Client: The target is D,D-heptose 1,7-bisphosphate phosphatase from Rhodobacterales.

Target sequence: MGIPTVPKPIAFFDRDGTLIEDQCYHFDLSRLAWMPGAFEALRHLRAAGWRSVVVTNQSAVARGYSSEAEVERFNHEMVKEAAQTGAFIDVIEYCPYMAEAPVLRYRRHNHPDRKPNPGMILKHLPADPKTRSRSFLIGDKRSDIRAVTAAGITGHLYTPGDDLMRSVRQAIAQVSAKSDDG

Starting minibinder sequence: MTEEERTIREFMKAFRFRLGLILEELRRTGDIETARKKLKELLKALEEFLEDIEEERERRRRRGR

Predicted complex (target, then binder):
Amino acid sequence: MGIPTVPKPIAFFDRDGTLIEDQCYHFDLSRLAWMPGAFEALRHLRAAGWRSVVVTNQSAVARGYSSEAEVERFNHEMVKEAAQTGAFIDVIEYCPYMAEAPVLRYRRHNHPDRKPNPGMILKHLPADPKTRSRSFLIGDKRSDIRAVTAAGITGHLYTPGDDLMRSVRQAIAQVSAKSDDG
Amino acid sequence: MTEEERTIREFMKAFRFRLGLILEELRRTGDIETARKKLKELLKALEEFLEDIEEERERRRRRGR
Repeated sequence: MGIPTVPKPIAFFDRDGTLIEDQCYHFDLSRLAWMPGAFEALRHLRAAGWRSVVVTNQSAVARGYSSEAEVERFNHEMVKEAAQTGAFIDVIEYCPYMAEAPVLRYRRHNHPDRKPNPGMILKHLPADPKTRSRSFLIGDKRSDIRAVTAAGITGHLYTPGDDLMRSVRQAIAQVSAKSDDG
Repeated sequence: MTEEERTIREFMKAFRFRLGLILEELRRTGDIETARKKLKELLKALEEFLEDIEEERERRRRRGR
């Protein structure tokens, strides 16, 4: 028996400075600290019919301070920790590339996935225009907002330390008003 | 300082940082198995870096250097 696939809008998040405190090249799980309201925001989004996707530049790999395996292990534990509270992150996308990377195999001048390029966002955007227009990104950096603008969906600038649930409520209200008008 | 010398210096700074983190975690936890696995990963990163440096040197030689 096939289970119907229902397209859902996507709430995109930056990782460091948005969902969790910046790790500053320390991939130590004992330093994992969530932004205020992050779990509530993720639970609310799921209950309201959004998928949550993280899109993050991980320059530490390109600089040699970490590996993809280490990033993937940290991300896996992050997803697991959220899930223990009923907060779900469907996917974490990361870009390990940067211009002038010391680790030569990660040196790419303008990799399409490296924010402010929209590649990681575009990979997950639903094809349906109505569902796509209900998608948004919340991030704390200009590169996040530039990436979401290039992807053609709503961006919401977040100040680290603020209640993330407030930002999510505002973003939902903004994209819901657009959907009702169209 | 040449671009290669800068690249090597930057990598070795990061390498030393990672090694220090492994040693501190081992001291704190006593978890030899985790330290061994992380050291293997770090050694693999060094081997890959050395390979990449040699490949870049060969590319420069082909361009008429």

Consultant: Every structure and binding outcome here is computed rather than measured.

Client: Is the binder edit L43M favourable or unfavourable for binding?

Consultant: Neither; it is predicted to be neutral. Position 43, on the binder's second helix, makes no steady contact with the target as leucine or as methionine, and both side chains are hydrophobic. Elsewhere, binder F17 picks up a contact with target Y25, to no evident benefit. The starting design remains the current lead.

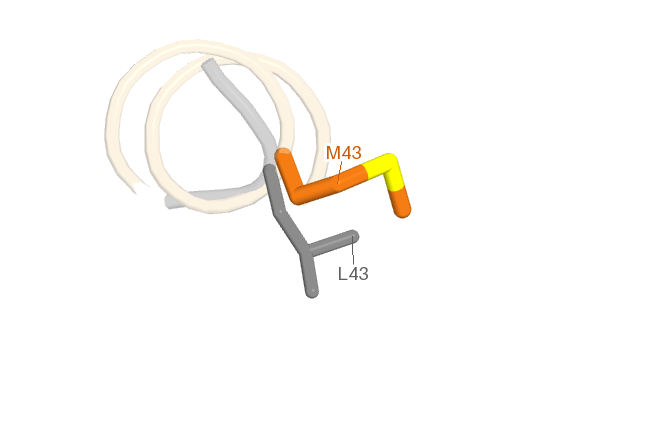
L43M in close-up, with the old side chain gray and the new one orange; target residues would be blue, but none is near enough to draw. Only one of the repeated predictions is pictured each time, with dashes for its possible hydrogen bonds; only those that persist from model to model count as bonds in the text.

Client: Does T34K/R62E weaken or strengthen the binder's grip?

Consultant: It strengthens the predicted grip, and this variant becomes the current lead. Both positions are on the second helix, and neither holds a contact with the target before or after. Binder F17 again gains target Y25, but it also does so in the neutral L43M variant, so the contacts do not explain the improvement. Because the edits come together, neither can take the credit alone.

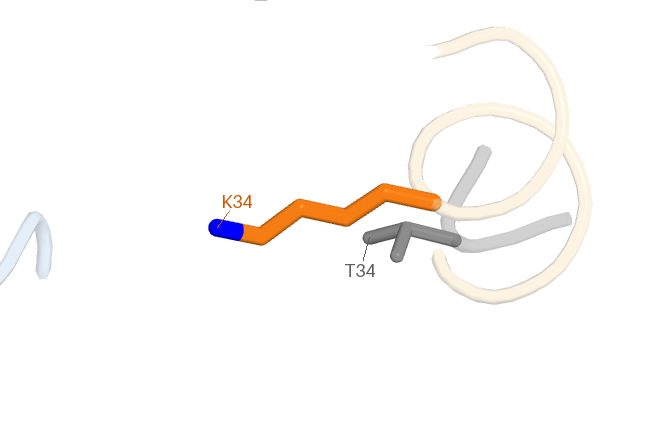
T34K in close-up, with no target residue near enough to draw.

Client: Is the F17N/D52E variant worth pursuing for binding?

Consultant: No, it is predicted to bind far worse, with no reliable placement on the target. In the current lead, F17 on the first helix rests against target Y25 and Y65. D52 on the second helix lies against target L104 and R105 and forms a salt bridge with that arginine. Asparagine replaces an aromatic ring with a small polar group, while glutamate keeps the negative charge but moves it farther out. Either could be costly, and this variant cannot separate them. The current lead stays.

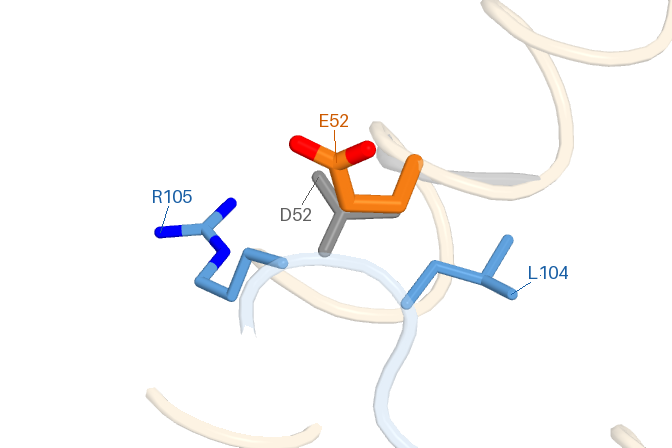
D52E with target L104 and R105, the variant overlaid on the earlier design's pose.

Client: Verdict on E3I?

Consultant: Neutral, by prediction. E3, near the start of the first helix, forms a salt bridge with target R107, whereas the uncharged isoleucine only grazes that residue. Losing the pair has no clear cost, perhaps because a salt bridge at the fraying end of a helix contributes little. The current lead keeps E3.

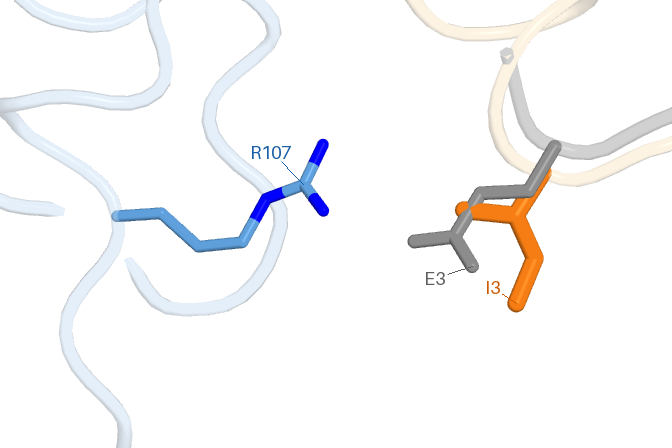
E3I beside target R107.

Client: Is the variant with D52E alone a weaker or stronger partner for the target?

Consultant: Weaker, the prediction suggests, so D52 stays. The glutamate preserves the contacts with target L104 and R105, salt bridge included, and adds a hydrogen bond to the L104 backbone. Binder R18 also gains a hydrogen bond to the backbone of target G64, but binder E48 no longer packs against R105. The longer side chain may disturb the way the two acids share that arginine, which shows that extra hydrogen bonds need not mean a better interface. This loss is milder than with F17N/D52E, suggesting that F17N adds to the damage there.

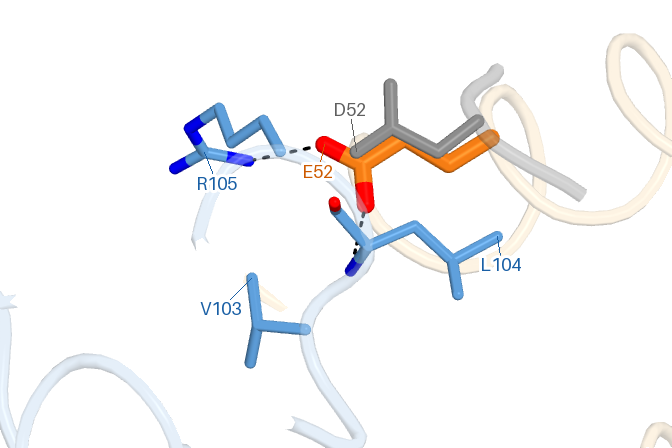
D52E next to target V103, L104 and R105.

Client: Is R28K favourable or unfavourable for binding?

Consultant: Neither; it looks neutral in the prediction. Binder R28, on the first helix, forms a salt bridge with target D28. Lysine keeps the positive charge but makes no lasting contact. Meanwhile, binder R18 gains a salt bridge with target E70, so either the pairing with D28 matters little or the new one offsets its loss. The current lead is unchanged.

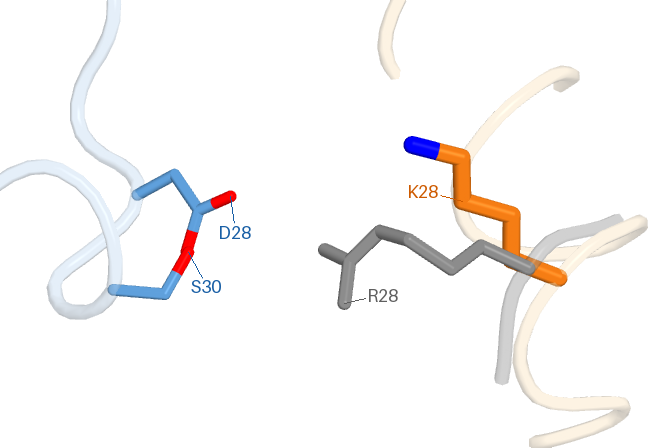
R28K near target D28 and S30.

Client: Does A14L weaken or strengthen the grip?

Consultant: It greatly weakens the predicted grip, leaving no dependable bound arrangement. A14, on the first helix, sits against target G64 and Y65. Glycine has no side chain, so a helix can approach it very closely, and alanine's methyl group suits such a tight fit. Leucine probably needs more room than there is. The current lead keeps A14.

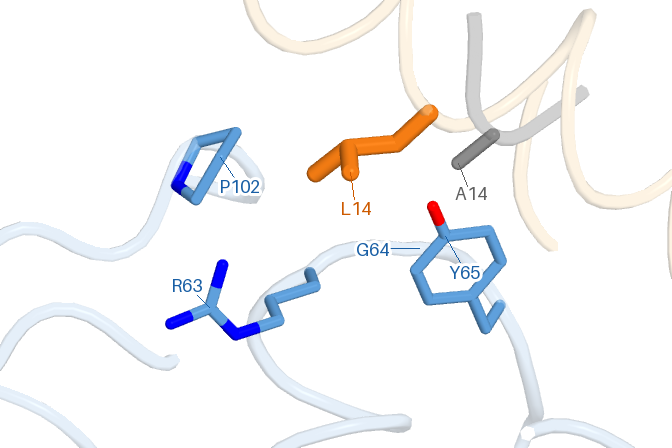
A14L among target R63, G64, Y65 and P102.

Client: Is the F11Y variant worth pursuing for binding?

Consultant: Yes, it is predicted to bind better, and it becomes the current lead. F11 on the first helix packs against target V103, and tyrosine does the same. The added hydroxyl might suit a partly exposed ring, but no new hydrogen bond to the target appears, so the contacts leave the gain unexplained.

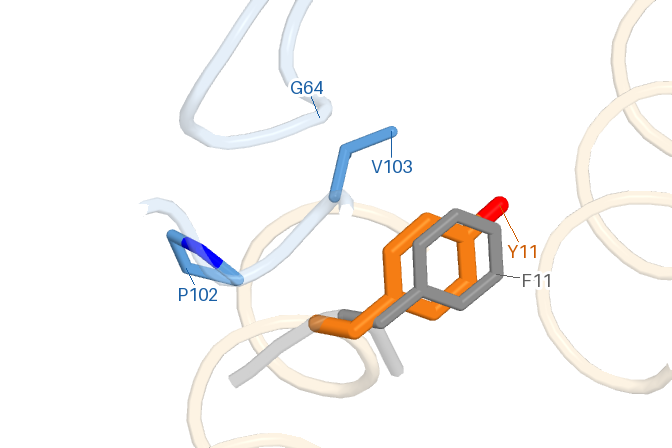
F11Y with target G64, P102 and V103.

Client: Verdict on T7D?

Consultant: Beneficial, according to the prediction, and it joins the current lead. T7 on the first helix touches target P102 and hydrogen-bonds to target R107. Aspartate keeps the proline contact and turns that hydrogen bond into a salt bridge, plausibly because a small acid complements the arginine without adding much bulk.

Other contacts appear too: binder Y11 reaches target G64, binder F49 meets target V103, and binder E48 gains a backbone hydrogen bond with target R105. Both helices may be settling more snugly around this target loop.

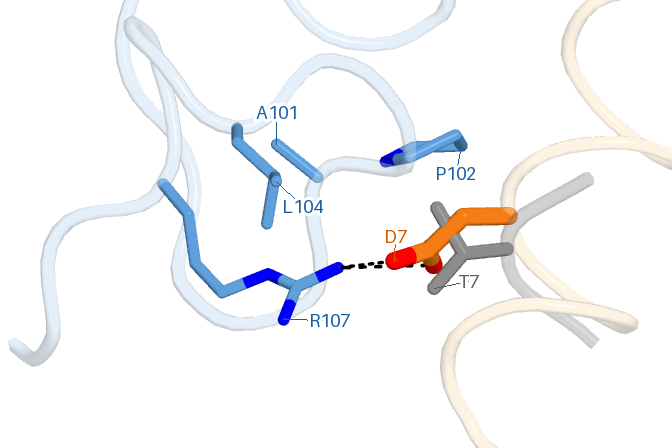
T7D alongside target A101, P102, L104 and R107.

Client: Is the R18Q variant a weaker or stronger partner?

Consultant: Much weaker, as modelled. In the current lead, R18 on the first helix lies along target Y65 and S66 and forms a salt bridge with target E70. Glutamine still touches Y65 and hydrogen-bonds to the backbone of target G64, but it loses both S66 and E70. A shorter, neutral side chain apparently cannot replace arginine's reach and charge, so R18 stays.

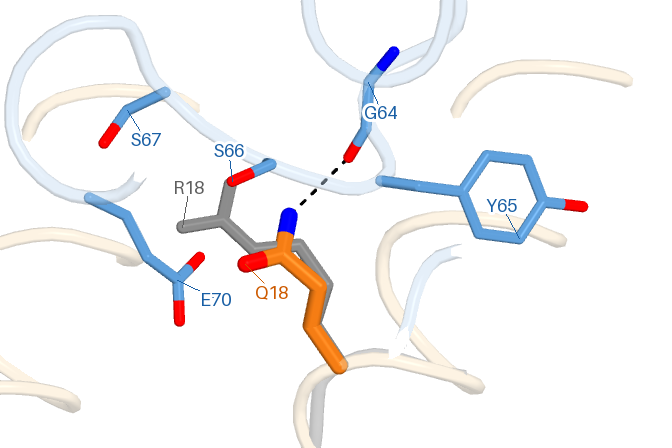
R18Q with target G64, Y65, S66, S67 and E70.

Client: Is R18K favourable or unfavourable for binding?

Consultant: Unfavourable in the prediction, though less so than R18Q. Lysine retains the Y65 contact and the salt bridge with target E70 but loses target S66, while binder F17 gains a contact with target H26. Comparing the two edits suggests that positive charge supplies part of what this position needs, and that arginine's broad, flat tip adds packing that lysine cannot. The current lead keeps its arginine.

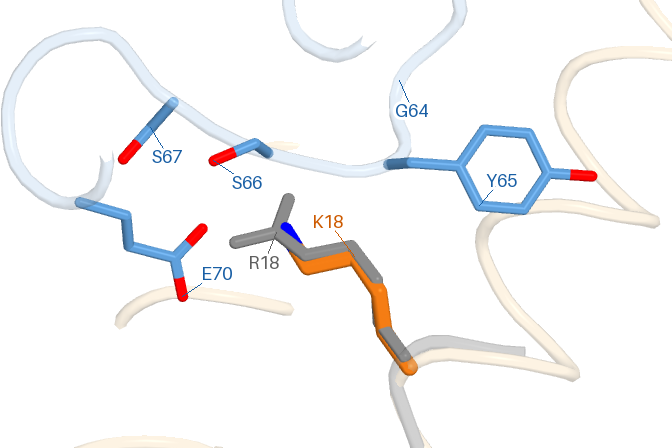
R18K with target G64, Y65, S66, S67 and E70.

Client: Does D7W/Y11H weaken or strengthen the grip?

Consultant: It weakens the predicted grip severely, and the binder finds no convincing position on the target. In the current lead, D7 touches target P102 and pairs with R107, while Y11, one helical turn along, covers target G64 and V103. Tryptophan removes the charge and adds considerable bulk; histidine offers a smaller, more polar ring. Either could spoil the fit, so the blame cannot be assigned, and neither edit is kept.

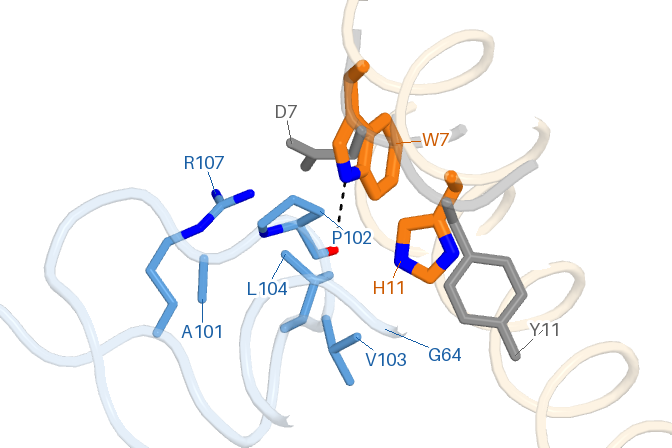
D7W/Y11H among target G64, A101, P102, V103, L104 and R107.

Client: Is the A14Q variant worth pursuing for binding?

Consultant: No, its predicted binding is far worse, with no credible docked structure. Glutamine replaces the methyl group that nestles against target G64 and Y65 with a longer, polar side chain. Since hydrophobic leucine fares similarly, size is the likelier problem than polarity. A14 remains.

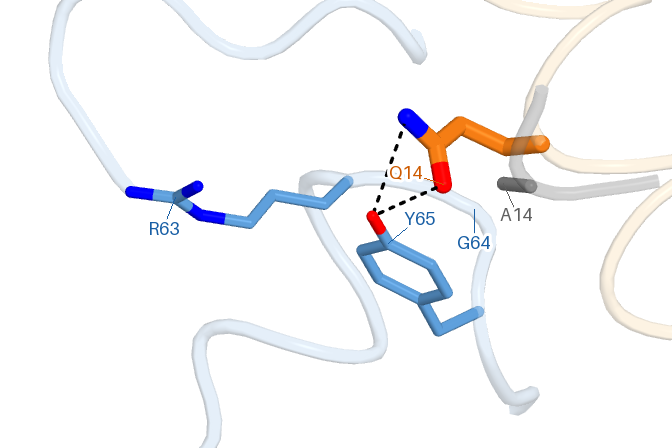
A14Q beside target R63, G64 and Y65.

Client: Verdict on R18S?

Consultant: Predicted to be highly detrimental, to the point that the complex cannot be modelled with confidence. Serine lacks both the length to lie along target Y65 and S66 and the charge to pair with target E70. That fits the lysine and glutamine results, which suggest that reach and charge both count. The current lead stands.

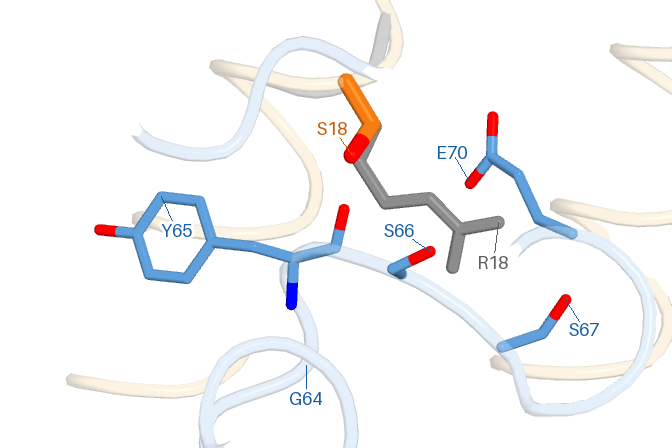
R18S with target G64, Y65, S66, S67 and E70, the variant overlaid on the earlier design's pose.

Client: Is the F17I variant a weaker or stronger partner?

Consultant: Weaker, it appears from the prediction, so F17 stays. Phenylalanine spans target Y25 and Y65, whereas isoleucine reaches only Y65. Binder E48 and D52 also lose backbone hydrogen bonds with target R105, hinting at a shift across the interface. Hydrophobicity alone seems insufficient here; the longer, flat ring probably bridges the tyrosines better than a branched side chain.

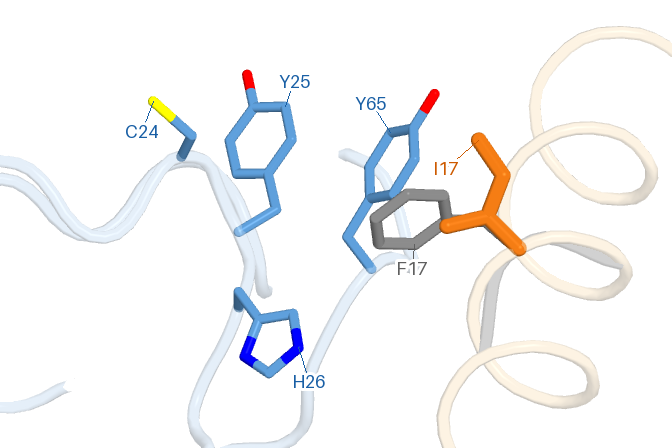
F17I near target C24, Y25, H26 and Y65.

Client: Which design comes out best overall?

Consultant: The current lead, which carries T7D/F11Y/T34K/R62E. Its predicted binding is far better than that of the starting design, and its interface is modelled with confidence.

Final sequence: MTEEERDIREYMKAFRFRLGLILEELRRTGDIEKARKKLKELLKALEEFLEDIEEERERRRERGR

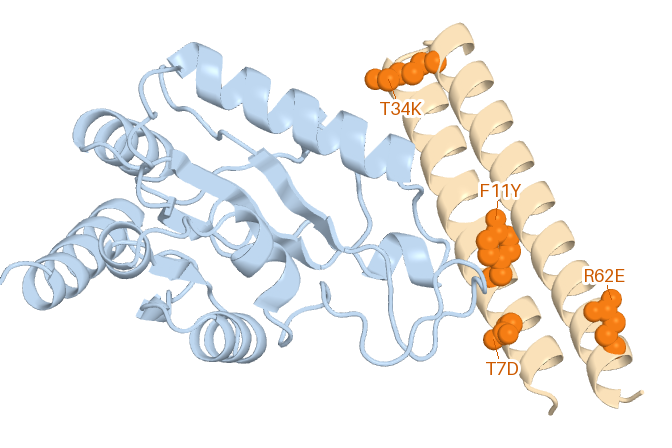
The whole final complex, with the target pale blue, the binder pale orange and side chains that differ from the start shown as orange spheres.

Client: What does this target want from a binder?

Consultant: The predictions favour a first helix that fits closely against the target's G64, Y65 and S66 loop. That means a small alanine at binder position 14, phenylalanine at 17 to span target Y25 and Y65, and arginine at 18 to lie along the loop and reach target E70.

For the target loop from P102 to R107, they favour aspartate at binder position 7 to pair with R107, tyrosine at 11 against V103, and the short aspartate at 52, which shares R105 with binder E48. The binder's salt bridges from positions 3 and 28 look individually dispensable, and position 43 tolerates methionine. T34K/R62E is favoured as a pair, for reasons the contacts do not reveal.

The predictions argue against larger side chains at 14, giving up the ring at 17, replacing arginine at 18 even with lysine, lengthening the acid at 52, and combining tryptophan at 7 with histidine at 11.